Scientist: The target is a DUF2787 family protein from Enterobacterales, with this sequence: MLPVSLQLYELLMAEAGEIPAHKHRITAVTFNFRDPDYSVERGGYHPVEIRLIHQGDEWCLDYATDFGYVGTVYPELEKIIDISWSQGYVWHYCTGDLPLTEVRALYSLWERNFLSYYASGVYTTRVLWES

The starting design is a 64-residue minibinder: MTLKEIAEAVFPDDPKMYRNGLEAVALAERLKERGVSEEQLKEFFYLTFAASPKQYRNFKKAMQ

Here is the predicted structure of the unmutated complex.
Amino acid sequence: MLPVSLQLYELLMAEAGEIPAHKHRITAVTFNFRDPDYSVERGGYHPVEIRLIHQGDEWCLDYATDFGYVGTVYPELEKIIDISWSQGYVWHYCTGDLPLTEVRALYSLWERNFLSYYASGVYTTRVLWES
Amino acid sequence: MTLKEIAEAVFPDDPKMYRNGLEAVALAERLKERGVSEEQLKEFFYLTFAASPKQYRNFKKAMQ
């Protein structure tokens, strides 16, 4: 089972702010973290998408996805790491689904990096509320 | 080139990132024991950990 990081959760709740007025039955919120200078030529910080879903009286982590440019001839932005709390897996572009014994290790490394990058102010963040 | 050398190329100047590099190498070694190839592990490091322009430059030099 993937851990629920208090640091990540608090970061997301702070980014979300107040629930939008006049939106009824808000069911989910999605965060997109982007380094506007990320490019194939310079590299940079990978885009990250994280979704929370509303269940009962709580907001729960649904997934986090890390994207990066892949390919040498025609580089395209692809999913690199896909973390699913709702389905209980971690997937990596190079390996496919990680063995269950290694899921927490990759997630922990990813999370520490993401939190460090966020704290460094490299991202422009967009928040999308769903009903 | 060893995974440790790649990790040192990608995480050269940050003591916290160096420790994360060692943890990443340990993870990669466990994946290698499960049959992940050396070529896949190099790409794994690049795609997972090369995040800043400096890290991208360092990684590209190390992979030449």

How does it sit on the target?

Colleague: Every structure and binding outcome here is a prediction from a modelled interface, with nothing measured. The binder's second helix lies against the target's helical residues Glu102, Leu106, Leu109 and Arg112. Its third helix meets the target's His92 and Ile80, both in strands, and the loop holding Tyr93 and Cys94. Just beyond, binder Ala51 makes backbone hydrogen bonds to another target loop, at Gly44 and Tyr45.

Scientist: The first round is L27I. Would dropping it mean missing a better binder?

Colleague: Yes, it is predicted to bind better and becomes the current lead. In the binder's second helix, Leu27 rests against target Glu102 and Leu106, whereas Ile27 meets Ala105 and Leu106. Isoleucine branches closer to the backbone, and that shape may fit this nonpolar patch more snugly.

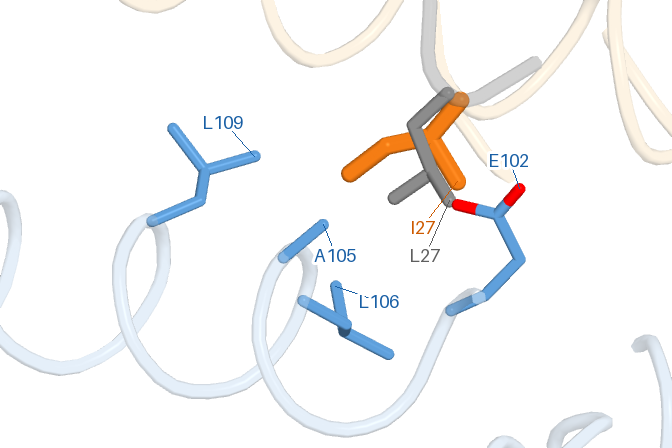
L27I is shown with the old side chain in gray, the new one in orange, and target Glu102, Ala105, Leu106 and Leu109 in blue. Dashes in these pictures mark polar contacts in a single prediction; only those that persist from model to model count as bonds in the text.

Scientist: Is T48R expected to keep, gain or lose binding?

Colleague: It is expected to lose a great deal. Thr48, in the binder's third helix, hydrogen-bonds to target His92. Arginine gives that up for a salt bridge to target Asp66 and contact with Ile81 and Trp110. Fitting a long, charged side chain among those nonpolar groups probably costs more than the salt bridge repays.

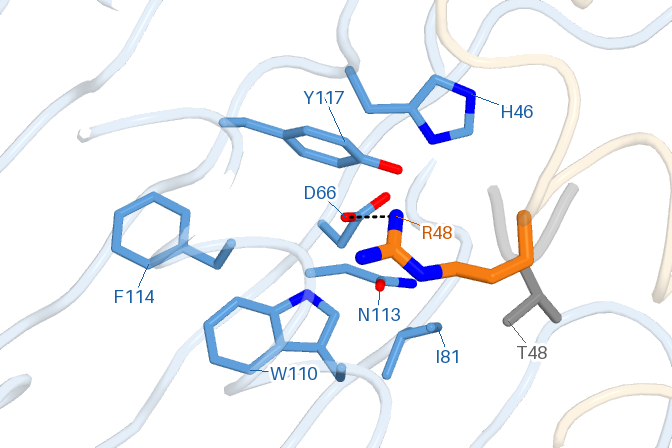
T48R is shown among target residues including Asp66, Ile81 and Trp110.

Scientist: Would the binder bind better or worse after F44N?

Colleague: Worse, by the prediction. Phe44, also in the third helix, lies against target His92 and Cys94. With asparagine, the binder adopts a different pose in which the new residue only grazes target Tyr117. That suggests the large aromatic ring helps seat the helix in a way a small amide cannot.

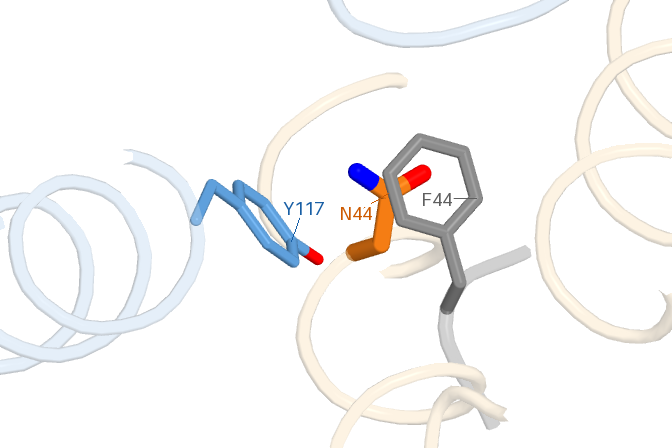
F44N is shown near target Tyr117, with the old binder laid onto the new pose.

Scientist: Is complex formation favoured or disfavoured by N20I?

Colleague: Strongly disfavoured in the model. Asn20, in the binder's second helix, touches target Leu109 and hydrogen-bonds to Arg112 and Asn113. Isoleucine still reaches Leu109 and Arg112, but its side chain can form neither bond. This spot seems to need a polar partner as well as packing.

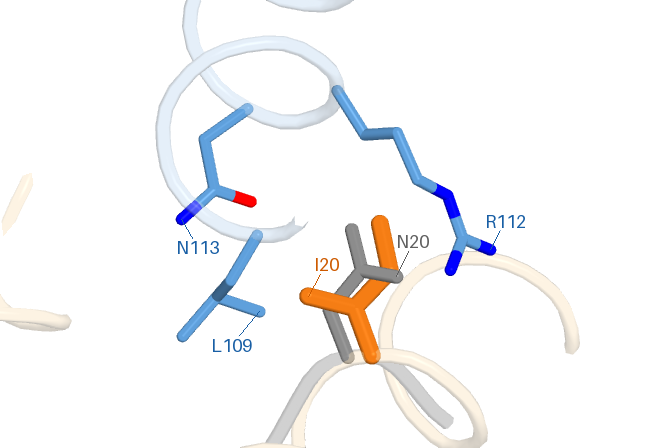
N20I is shown beside target Leu109, Arg112 and Asn113.

Scientist: If I drop E43Q, do I miss a better binder?

Colleague: No, predicted binding is about the same, so the current lead keeps Glu43. Both side chains lean from the third helix onto target Cys94, so the negative charge appears dispensable. A hydrogen bond also forms between binder Arg34 and target Thr101, without evident benefit.

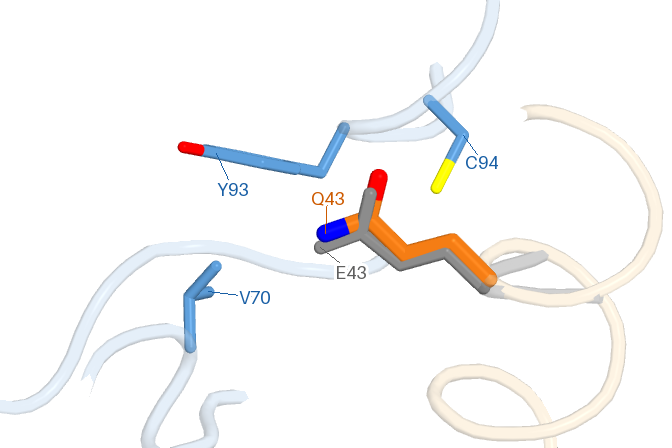
E43Q is shown with target Val70, Tyr93 and Cys94.

Scientist: Should E43K keep, gain or lose binding?

Colleague: It is expected to keep it, and the current lead stands. Lysine touches target Cys94 just as glutamate does, although binder Leu47 loses contact with target Tyr93. Even reversing the charge matters little, perhaps because the contact needs only the side chain's carbon stem.

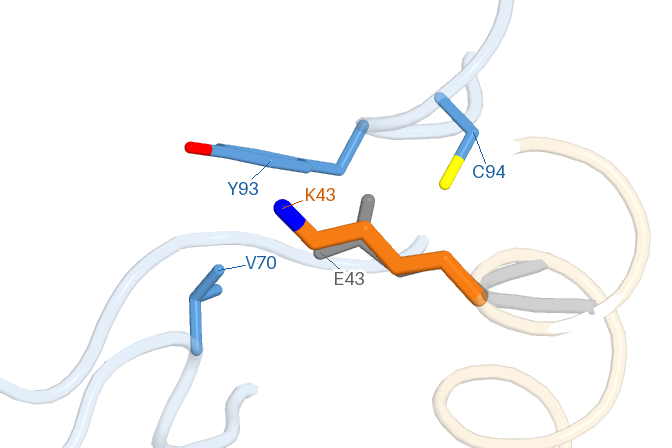
E43K is shown with target Val70, Tyr93 and Cys94.

Scientist: Does the binder fare better or worse after F44S?

Colleague: It is predicted to be far worse. Serine removes the ring that covers target His92 and Cys94, and the variant cannot be placed reliably, so its contacts are unknown. Together with asparagine, it suggests that small polar residues leave too little packing surface here.

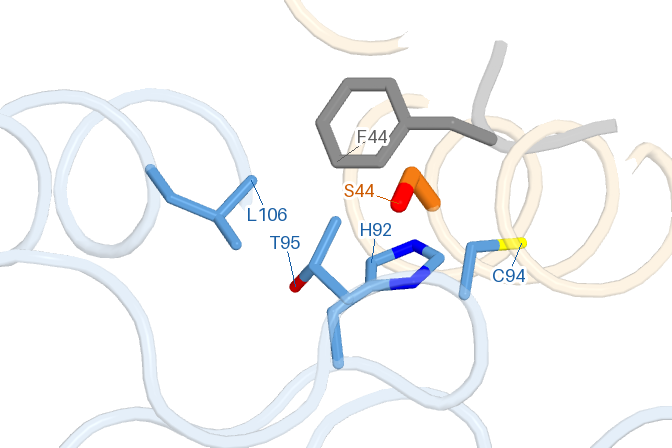
The F44S variant is laid onto the earlier design's pose, beside target His92, Cys94, Thr95 and Leu106.

Scientist: Does L47I favour or disfavour the complex?

Colleague: It disfavours it heavily, according to the prediction. From the binder's third helix, Leu47 spans target Val70, Ile80 and Tyr93, while isoleucine reaches only Ile80. The two are equal in size and both hydrophobic, so shape is the likely cause. The same swap that helps at binder position 27 seems to leave this site poorly filled.

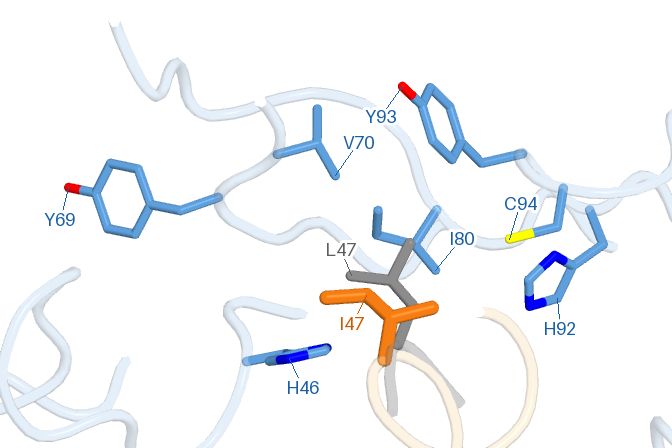
L47I is shown among target residues including Val70, Ile80 and Tyr93.

Scientist: Would leaving out M17S cost me a better binder?

Colleague: No, predicted binding falls sharply. Met17, in the binder's second helix, lies against target Tyr117, and serine finds no lasting contact. Binder Phe49 also parts from target Asn113. Methionine's long, flexible side chain suits an aromatic neighbour, and serine is presumably too short to substitute.

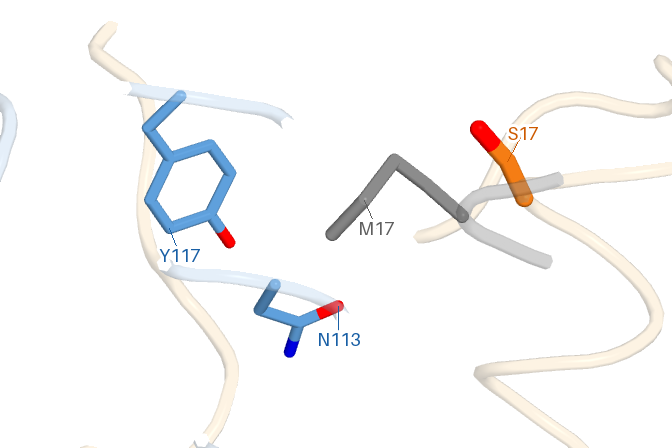
M17S is shown near target Asn113 and Tyr117.

Scientist: Is A50V likely to keep, gain or lose binding?

Colleague: It is expected to keep it, so the current lead is unchanged. Ala50, in a binder loop, touches target Tyr45, His46 and Tyr117, and its backbone hydrogen-bonds to Tyr117. Valine holds none of these steadily, but binder Ala51 now settles against Tyr45 and Tyr117, which may compensate.

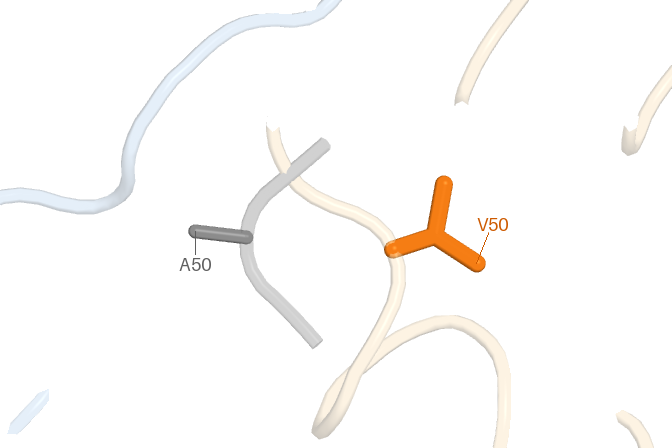
A50V is shown with the old binder laid onto the new pose and no target residue close enough to draw.

Scientist: Would the binder bind better or worse after E23W?

Colleague: Much worse, in the prediction. Glu23, in the binder's second helix, forms a salt bridge with target Arg112. The tryptophan variant has no trustworthy placement, so the cause is uncertain. Losing the charge pair and adding a bulky ring could both contribute.

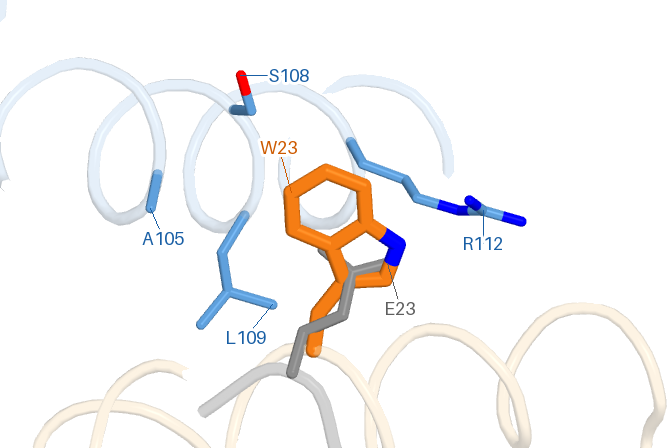
E23W is shown with target Ala105, Ser108, Leu109 and Arg112.

Scientist: Is complex formation favoured or disfavoured by Q40R?

Colleague: Favoured in the model, and it joins L27I in the current lead. In the preceding lead, Gln40 of the third helix only brushes target Cys94. Arginine lies against that residue and hydrogen-bonds to its backbone. Its greater length and several donor groups probably make this loop easier to hold.

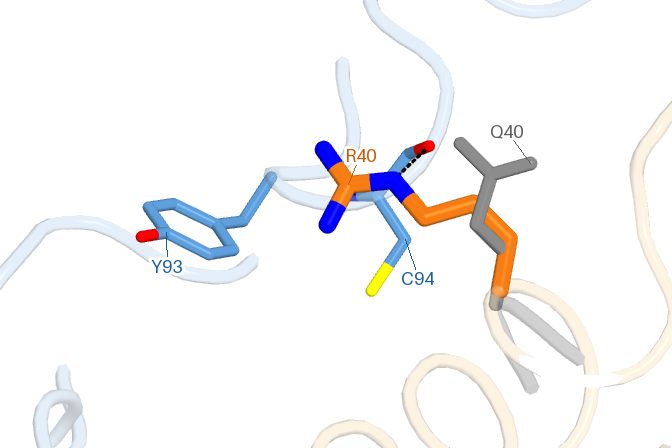
Q40R is shown beside target Tyr93 and Cys94.

Scientist: With Arg40 in the binder, would dropping M17S mean missing an improvement?

Colleague: No, computed binding again declines steeply. Serine loses methionine's contact with target Tyr117. Binder Phe49 shifts from target Asn113 to Leu109, and binder Ala51 replaces Ala50 against target Tyr45, but neither rescues it. The need for reach at binder position 17 seems to hold in both backgrounds.

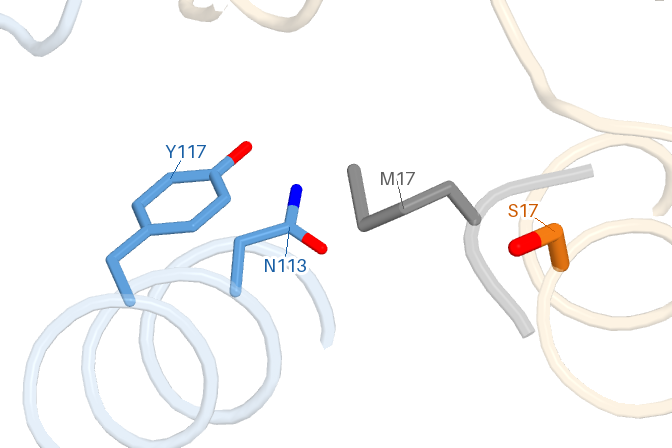
M17S is shown in the Arg40 binder, near target Asn113 and Tyr117.

Scientist: Do you expect E43L to keep, gain or lose binding?

Colleague: It is predicted to keep it, and the change is not carried forward. Leucine preserves glutamate's contact with target Cys94, while binder Leu31 picks up target Thr95. Acidic, neutral polar, basic and hydrophobic residues all fare alike here, suggesting a permissive position.

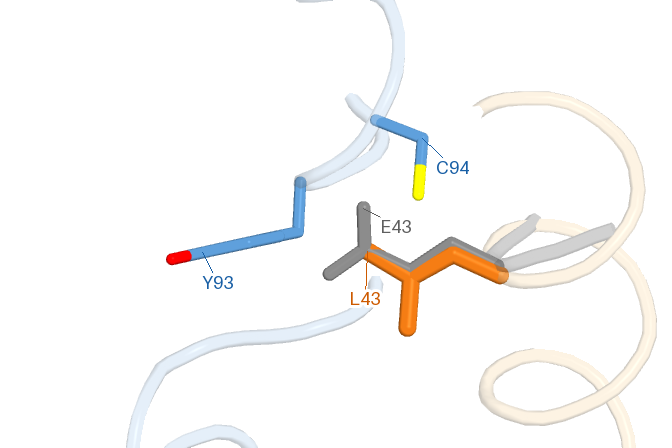
E43L is shown beside target Tyr93 and Cys94.

Scientist: Would the binder do better or worse after L31F?

Colleague: Neither; modelled binding is similar, so Leu31 stays in the binder's second helix. Leucine touches target Pro99, and phenylalanine extends that to Thr95 and Glu102. Binder Phe44 also reaches target Thr95. The contacts do not explain why this wider footprint brings no gain.

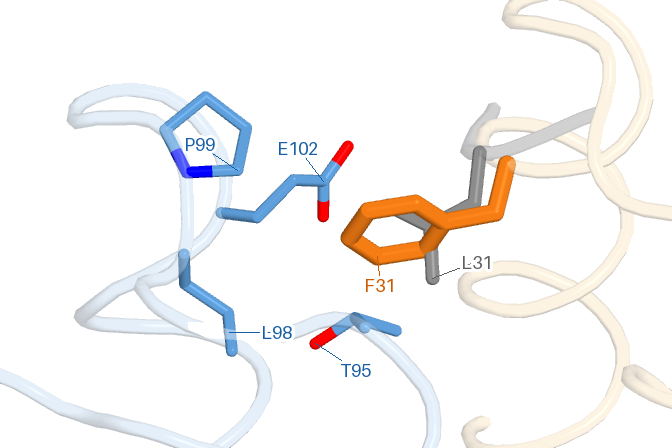
L31F is shown with target Thr95, Leu98, Pro99 and Glu102.

Scientist: Does F49M favour or disfavour the complex?

Colleague: It is predicted to favour it, and it enters the current lead. At the end of the binder's third helix, Phe49 rests on the target's polar Asn113, whereas methionine meets Leu109, plausibly a better match for a flexible nonpolar side chain. Binder Ala51 also takes over from Ala50 at target Tyr45 and Tyr117. Similar shifts occur in variants that fare worse, so that alone is unlikely to explain the gain.

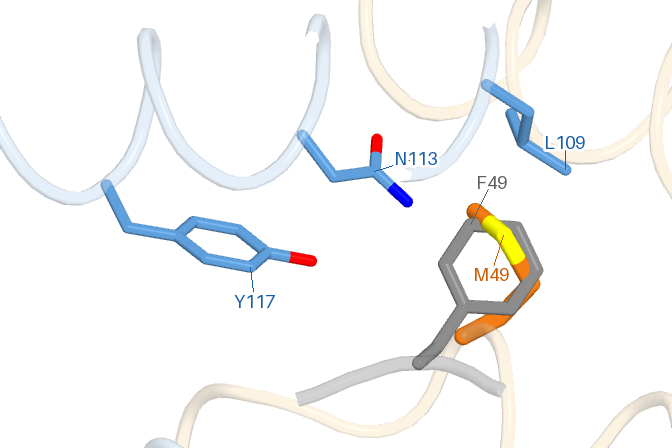
F49M is shown with target Leu109, Asn113 and Tyr117.

Scientist: Which design ranks best overall?

Colleague: The one carrying L27I, Q40R and F49M. It is predicted to bind far better than the start, and its interface is modelled with confidence. Its sequence is: MTLKEIAEAVFPDDPKMYRNGLEAVAIAERLKERGVSEERLKEFFYLTMAASPKQYRNFKKAMQ

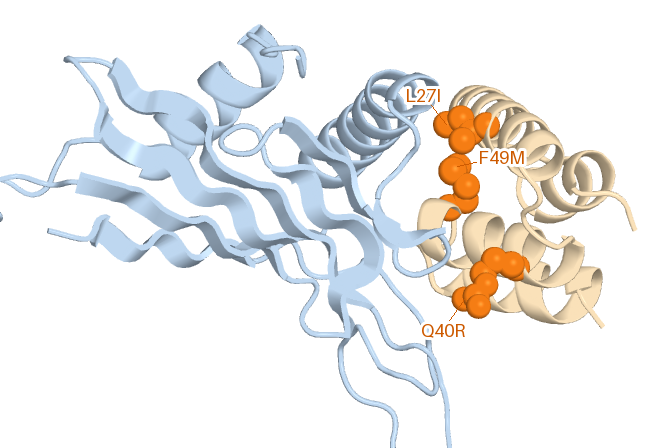
The final complex is shown with the target in pale blue, the binder in pale orange, and the L27I, Q40R and F49M side chains as orange spheres.

Scientist: What does this target want from a binder?

Colleague: The predictions favour nonpolar side chains of particular shapes. Binder Phe44 supplies a large ring against target His92, Cys94 and Leu106, and binder Leu47 reaches target Val70 and Ile80. Along the target's helical surface, they favour isoleucine at binder position 27 against Ala105 and Leu106, and methionines at 17 and 49 against Tyr117 and Leu109 respectively.

They also favour specific polar partners: binder Asn20 for target Arg112 and Asn113, binder Glu23 for target Arg112, binder Thr48 for target His92, and binder Arg40 for the backbone of target Cys94. Binder position 43 accepts varied chemistry, while 31 tolerates phenylalanine and 50 valine.

The binder changes they argue against are small polar residues at 17 or 44, isoleucine at 20 or 47, tryptophan at 23 and arginine at 48. Overall, they favour matching shape and hydrogen bonding to each site over simply adding contacts.